# Side-chain replacements in a minibinder against SsrA-binding protein

The surface of SsrA-binding protein covered by the binder consisted mainly of loops, together with part of the C-terminal helix. The target came from the PVC group of bacteria, and the binder was an 85-residue minibinder that faced it with both helices and strands. All structures and binding outcomes described here were computed, and none was measured.

Target sequence: MPGPSENSIHRIATNRKATRDYFVETRIEAGIALQGTEVKAIRAGHISLVGAFARMDNGEAFVQNLTIQPYEFGNRFNHEPIRPRRLLLHRKELDRLTAATTQKGLTLVPLAVYFKRGKVKIELGVCRGKRQHDKRETLRRKTSERETQRAIRSATR

Starting design: EYYKKMQEKIRKIIEELIKASGNTSLKVGDIEVRKGKDGKLQIFFELYSEKEITDEDEDLLYEIHDALKKVYPDKKVGAMLNKLQ

Here is the predicted structure of the unmutated complex.
């Protein structure tokens, strides 16, 4: 839904698990290189940050496992919902991210997706991972691990 | 290459995980397996609800995604949760 003005920020998706899994040290706004119908799909809310992360490759940043499901779809063979997508950042920011990721334990995590002035933006977190113990203390479990493993075992036989 | 058997196996895994969680609002939607441009298989799955999406629904989405990554650690897994309009 368009907001009251094109200049307002309209959040489309938030990575709810990010603060559970990571300590977020800094945040950076990035653009994202998109294909044809992807902007329309994001505007419709057909985007997911589950499992998404970013990596530096040859001085550029790419978001991986960002899922965009087409809003209207004719030929599904020409669209990859989880293709890598280039993040648009200033050279100084890319240099900082390269330096940060060469340090042990720092990970780039997309924290939120939003529209700003009609363009899709990603809030990118520079993060340190939490230990498994810390992650479990933050989250109450709904299903026992035994029941989960049994369900997987039953379905994979 | 046609991945129907893999898609049915994934559907069964997701259905069993939803059942085990006690969640009564989420249903399994589209499931697609395809080969990406990087040569890796990509698994896409959709969950949907006719009700408002809760935090517990989203937590289950993450749990299912993580479970599928454990079953298929060498494949990309994309997940979507939609409210049916």
């Amino acid at each position: 839904m368009p907001g009251p003005s094109e200049n307002s920020i309209h959040r489309i998706a938030t990575n709810r698990k990010a603060t559970r899994d990571y300590f977020v040290e800094t945040r950076i706004e990035a653009g994202i290189a998109l294909q044809g119908t992807e902007v329309k799909a994001i505007r419709a809310g057909h985007i997911s940050l589950v499992g998404a992360f970013a990596r530096m490759d040859n001085g550029e940043a790419f978001v991986q496992n960002l899922t965009i499901q087409p809003y209207e779809f004719g030929n599904r063979f020409n669209h990859e919902p989880i293709r890598p997508r280039r993040l648009l950042l200033h050279r100084k920011e890319l240099d900082r991210l390269t330096a940060a990721t060469t340090q042990k334990g720092l990970t780039l995590v997309p924290l939120a997706v939003y529209f700003k002035r009609g363009k899709v933006k990603i809030e990118l977190g520079v993060c340190r991972g939490k230990r498994q113990h810390d992650k479990r203390e933050t989250l109450r479990r709904k299903t026992s691990e035994r029941e989960t493993q049994r369900a997987i075992r039953s379905a994979t036989r | 290459e046609y991945y129907k058997k893999m898609q049915e196996k994934i559907r069964k895994i997701i259905e069993e995980l939803i059942k085990a969680s006690g969640n009564t609002s989420l249903k399994v939607g589209d499931i697609e397996v395809r080969k990406g441009k990087d040569g890796k298989l990509q698994i896409f799955f959709e969950l949907y609800s006719e009700k408002e999406i809760t935090d517990e629904d989203e937590d289950l989405l993450y749990e299912i995604h993580d479970a599928l990554k454990k079953v298929y650690p060498d494949k990309k897994v994309g997940a979507m949760l939609n409210k049916l309009q």

Each trial made one replacement in the incumbent, the best design up to that point, and was judged against it. Only improvements were carried forward.

## Trial 1: D66E

The D66E variant roughly matched the starting design in predicted binding. Asp66, in the binder's second helix, had only grazed the target's Lys17, and glutamate formed no lasting contact. The replacement preserved the charge and apparently had little to disturb.

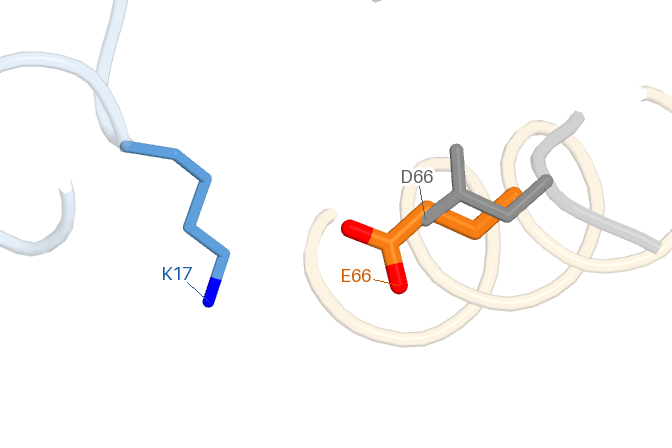
D66E is shown with the target's Lys17, with the old side chain in gray, the new one in orange and the target in blue. In every panel, a dashed line is a polar contact in that particular model; only those that persist from model to model count as bonds in the text.

## Trial 2: D59T

D59T weakened predicted binding. Asp59, also in the binder's second helix, had formed a salt bridge with the target's Arg16, whereas neutral threonine merely brushed the target's Arg20. Elsewhere, the binder's Arg34 lost its packing against the target's Glu80. Either loss could have contributed.

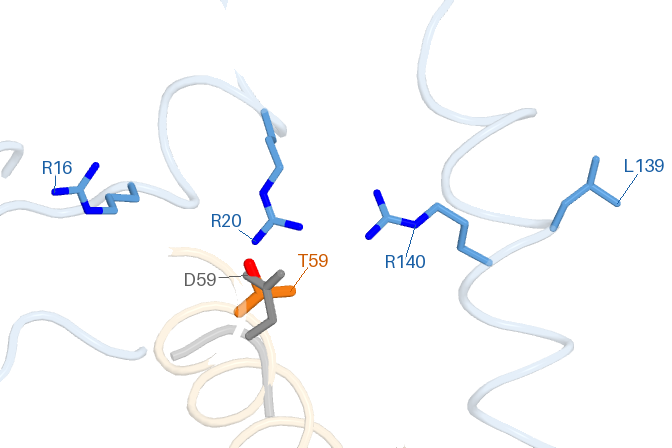
D59T is shown with the target's Arg16, Arg20, Leu139 and Arg140.

## Trial 3: A20L

With A20L, the modelled complex appeared about as stable as the incumbent's. Ala20, in the binder's first helix, had lain just within reach of the target's Glu147 and Ala151. The larger leucine rested against Glu147, and the binder's Ile13 gained contact with the target's Ile152, but this extra packing brought no evident benefit.

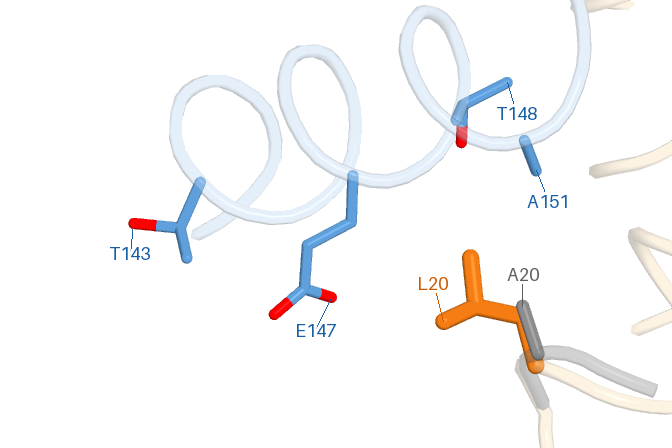
A20L is shown with the target's Thr143, Glu147, Thr148 and Ala151.

## Trial 4: A20R

Variant A20R showed essentially no change in computed affinity. Reaching much farther than alanine, arginine lay against the target's Arg150 and Ala151 and hydrogen-bonded to its Ser154, which the binder's Glu16 now also touched. The salt bridge from the binder's Asp55 to the target's Arg16 disappeared, possibly offsetting these gains.

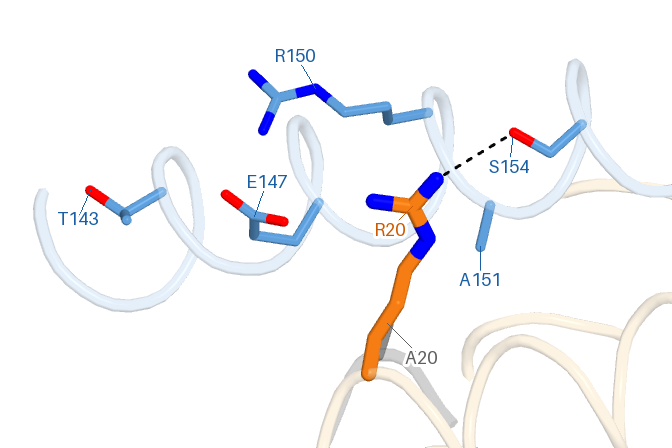
A20R is shown with the target's Glu147, Arg150, Ala151 and Ser154.

## Trial 5: S21Q

Incorporating S21Q was predicted to leave affinity about the same. Neither serine nor the longer glutamine engaged the target consistently from this position in the binder's first helix, which probably explained the indifference.

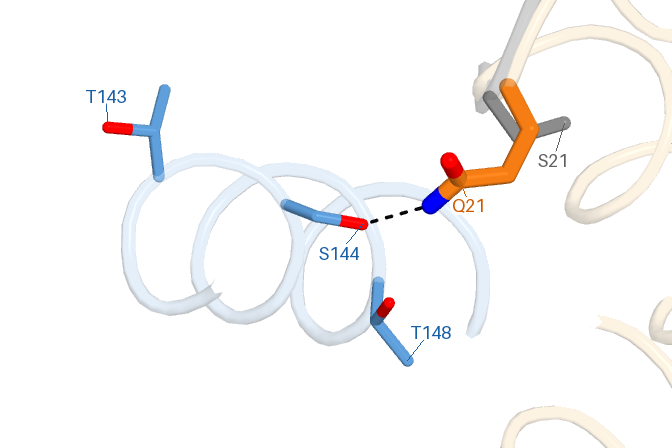
S21Q is shown with the target's Thr143, Ser144 and Thr148.

## Trial 6: D55W

The D55W variant's predicted grip on the target was looser than before. Asp55, in the binder's second helix, had both packed against the target's Arg16 and formed a salt bridge with it. Tryptophan retained only the packing, suggesting that a broad aromatic surface could not substitute for the complementary charge.

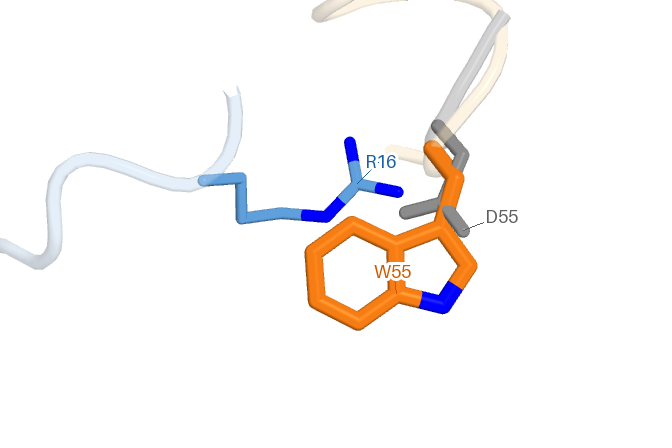
D55W is shown with the target's Arg16.

## Trial 7: M80N

The M80N variant underperformed the incumbent in predicted binding. Met80, in the binder's third strand, had nestled against the target's His46, Ile47, Ser48, Thr67 and Gln69. Asparagine kept the first two contacts and hydrogen-bonded to the Ser48 backbone, but no longer reached Thr67 or Gln69. The binder's Arg34 and Ala79 also lost their packing against the target's Glu80 and Val50, respectively. A short polar side chain seemed a poor substitute for methionine's flexible, nonpolar one.

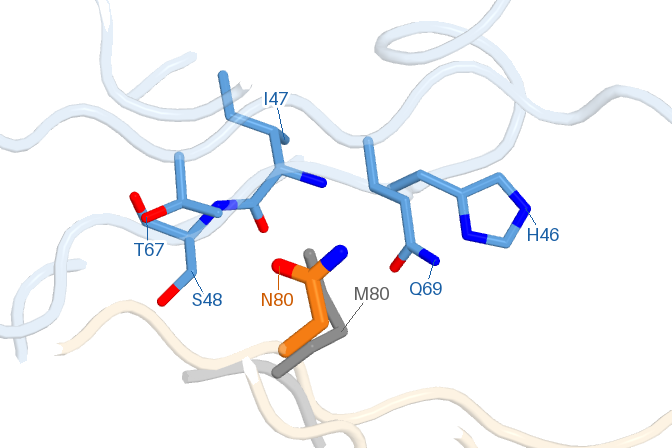
M80N is shown with the target's His46, Ile47, Ser48, Thr67 and Gln69.

## Trial 8: E46R

E46R improved predicted binding and was carried forward. Glu46, in the binder's second strand, had made only glancing contact with the target's Gln69, and arginine was similarly tentative with the target's His46 and Gln69. Elsewhere, the binder's Gln42 and Lys76 gained hydrogen bonds to the backbone of the target's Ile82, while the binder's Asn82 lost its bond to Gln69. The arginine's own contacts did not explain the improvement, so the charge reversal may have acted indirectly.

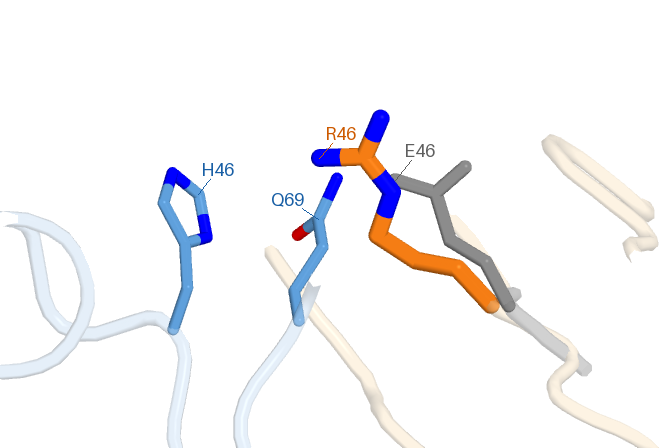
E46R is shown with the target's His46 and Gln69.

## Trial 9: H65F

With H65F added, the modelled complex appeared more stable than with E46R alone, and this variant became the incumbent. His65, in the binder's second helix, had rested on the target's Val50. Phenylalanine covered both Val50 and the adjacent Gly51, although the binder's Leu61 lost contact with Val50. Valine is hydrophobic and glycine leaves the backbone accessible, so a nonpolar ring plausibly suited this patch better than a polar imidazole.

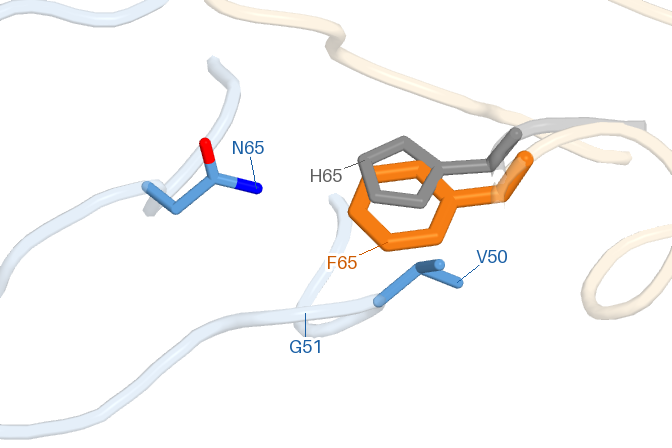
H65F is shown with the target's Val50, Gly51 and Asn65.

## Trial 10: F65K

Variant F65K showed a loss in computed affinity. In place of the ring's packing, lysine made hydrogen bonds to the target's Val50 backbone, Asn65 backbone and side chain, and Thr67. The binder shifted on the target, gaining contacts through its Asp55, Leu61 and Tyr62, while its Arg34 and Gln42 released the target's Pro81 and Ile82, respectively. The new polar bonds apparently did not repay the lost packing and the displacement, and phenylalanine was retained.

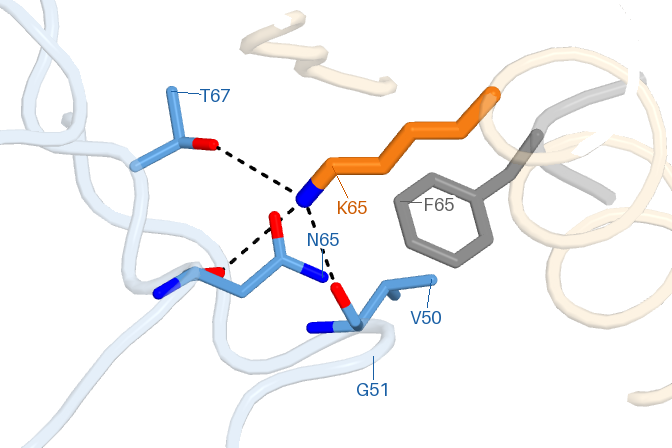
F65K is shown with the target's Val50, Gly51, Asn65 and Thr67.

## Trial 11: D59S

Incorporating D59S was predicted to have little effect on affinity. In this incumbent, the binder's Asp59 formed salt bridges with the target's Arg16 and Arg20. Serine held no persistent contact, and the binder's Glu58 also stopped packing against Arg16. Those bridges therefore seemed dispensable here. The earlier threonine penalty may have reflected its branched shape, which helices tolerate poorly, or the different incumbent in which it was tried.

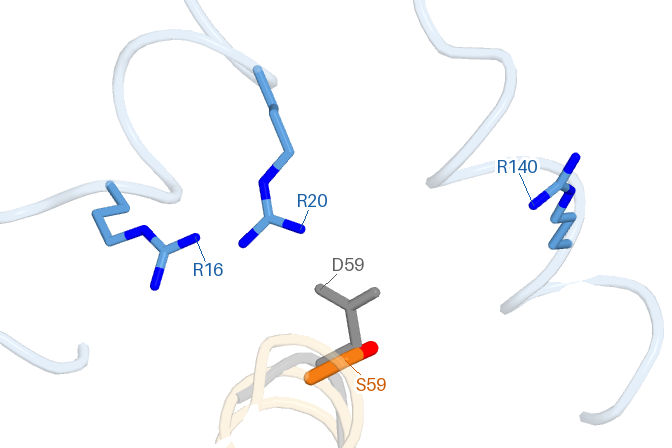
D59S is shown with the target's Arg16, Arg20 and Arg140.

## Trial 12: Y62M

The Y62M variant was predicted to hold the target more loosely than the incumbent did. Tyr62, in the binder's second helix, had spanned the target's Lys17 and Val50, but methionine touched only Val50. A new salt bridge from the binder's Asp59 to the target's Lys17 did not rescue the variant, suggesting that the breadth of the aromatic ring mattered.

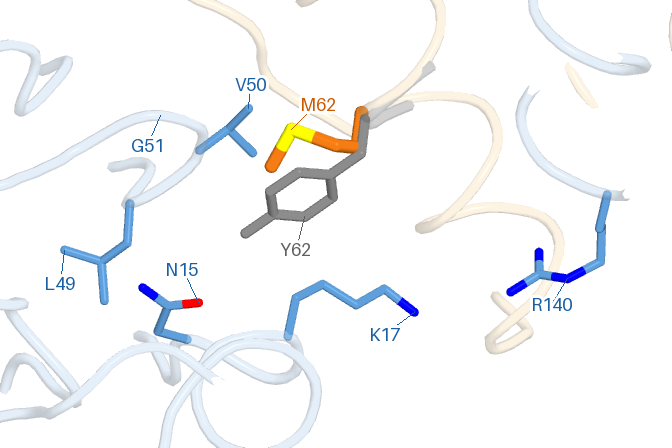
Y62M is shown with the target's Asn15, Lys17, Val50 and Gly51.

## Trial 13: M80F

The M80F variant fell short of the incumbent in predicted binding. Phenylalanine met the same target residues as methionine, so its direct contacts did not explain the loss. The binder's Phe44 gained packing against the target's Pro81 and Ile82, and the binder's Asp59 paired with the target's Lys17. However, the binder lost Gln42's packing against the target's Ile82 and Arg46's hydrogen bond to the target's Gln69. The rigid ring may have forced unfavorable adjustments nearby.

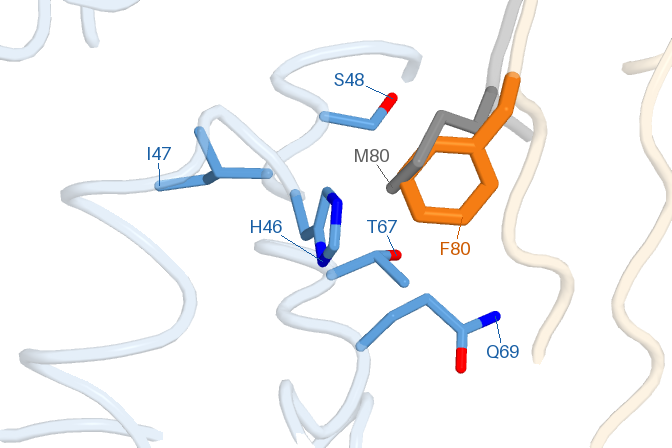
M80F is shown with the target's His46, Ile47, Ser48, Thr67 and Gln69.

## Trial 14: E63R

E63R had no appreciable effect on predicted binding. Glu63, in the binder's second helix, had lain against the target's Lys142 and hydrogen-bonded to its Thr143. Arginine instead formed a salt bridge with the target's Glu147, apparently an exchange of polar interactions of similar worth.

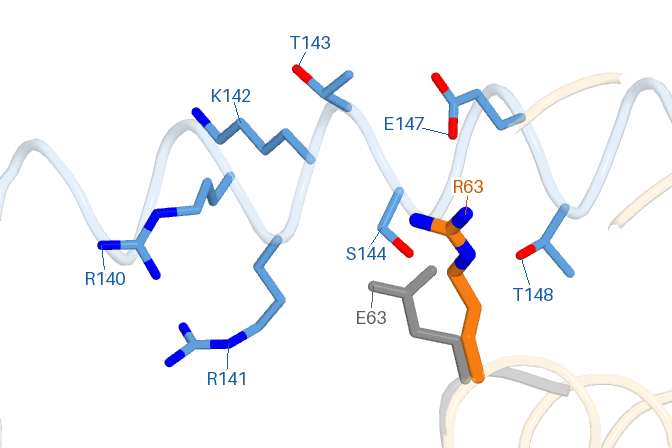
E63R is shown with the target's Lys142, Thr143 and Glu147.

## Trial 15: Q42I

Carrying Q42I, the modelled complex appeared less stable than the incumbent's. Gln42, in the binder's second strand, had packed against the target's Ile82 and hydrogen-bonded to both that residue's backbone and the target's Glu80. Isoleucine touched both residues, and the binder's Leu61 regained the target's Val50. An aliphatic side chain cannot supply the amide's hydrogen bonds, however, and their loss was the likely cost.

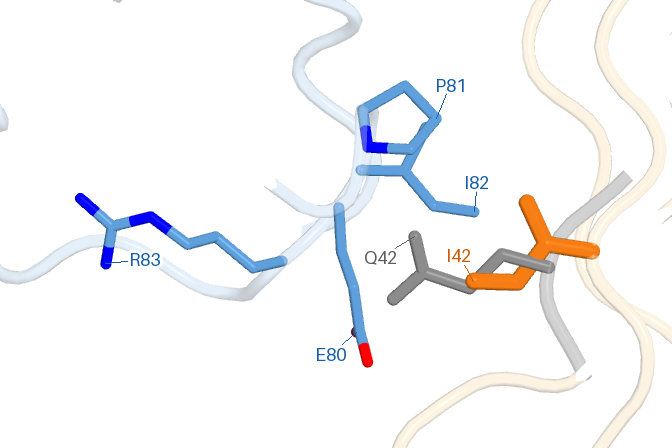
Q42I is shown with the target's Glu80, Pro81, Ile82 and Arg83.

## Trial 16: M80H

Variant M80H showed a large loss in computed affinity. Histidine hydrogen-bonded to the target's Gln69 and to the backbone of its Gly45, but preserved none of methionine's packing. As with asparagine, polar bonds seemed unable to replace a close nonpolar fit, and the more complete loss of packing was consistent with the heavier penalty.

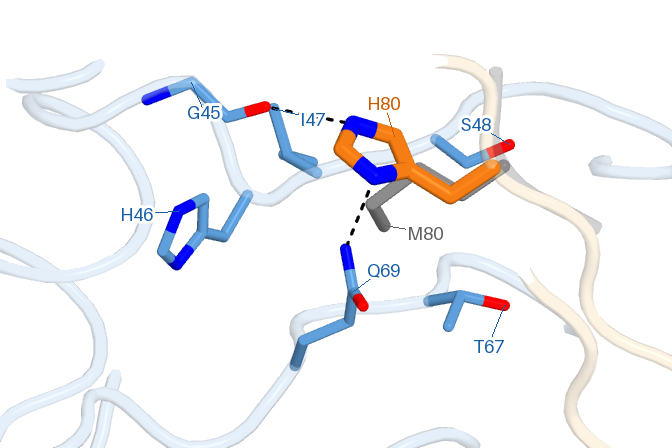
M80H is shown with the target's Gly45, His46, Ile47, Ser48, Thr67 and Gln69.

## Trial 17: K37S

The K37S variant's predicted grip was tighter than before, and the replacement was kept. Lys37, in a binder loop, had leaned on the target's Glu80 and bonded to it through its own backbone. Serine preserved the backbone hydrogen bond and exchanged the packing for a side-chain hydrogen bond. The binder's Glu32 also gained a bond to the target's Gln69, while the binder's Arg46 switched from that side chain to the backbone of the target's Gln69 and Pro70. Both the short hydroxyl group and this reorganization may have helped.

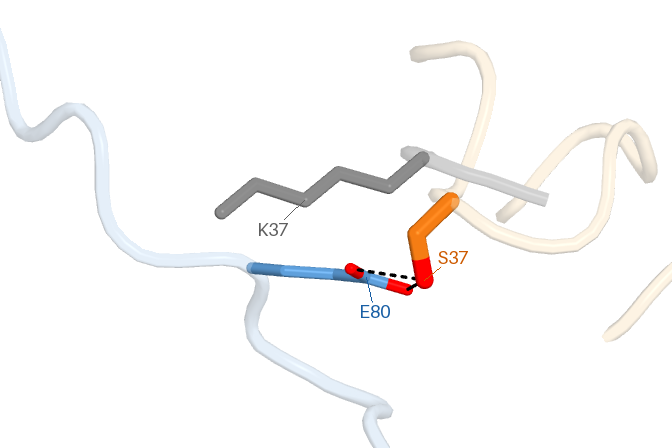
K37S is shown with the target's Glu80.

## The design combining K37S, E46R and H65F

The best design overall carried K37S, E46R and H65F. Its predicted binding was far better than that of the starting design, and its interface was modelled with confidence.

Final design: EYYKKMQEKIRKIIEELIKASGNTSLKVGDIEVRKGSDGKLQIFFRLYSEKEITDEDEDLLYEIFDALKKVYPDKKVGAMLNKLQ

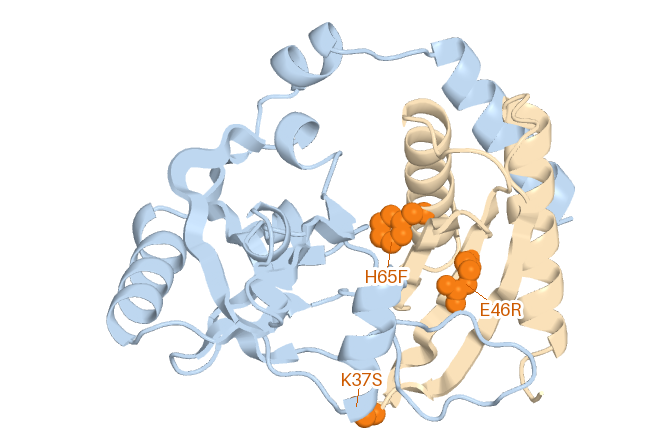
The whole final complex is shown with the target in pale blue, the binder in pale orange and the side chains introduced by K37S, E46R and H65F as orange spheres.

## What the predictions favored

The predictions favored well-fitted packing against the target loop running from His46 to Gly51. On the binder, this meant aromatic rings at positions 62 and 65, over the target's Val50, and a flexible, nonpolar methionine at position 80. Around the target's Glu80 and Ile82, they favored hydrogen-bonding side chains, supplied by the binder's Ser37 and Gln42. Arginine was preferred to glutamate at binder position 46, near the target's Gln69, and aspartate to tryptophan at position 55, opposite the target's Arg16.

The choices to avoid in the binder were polar or ring-bearing side chains at position 80, especially histidine, along with lysine at 65, methionine at 62 and isoleucine at 42. Threonine was disfavored at 59, although serine was tolerated in a later incumbent. The replacements tried at binder positions 20, 21, 63 and 66 made little predicted difference, even where they added contacts.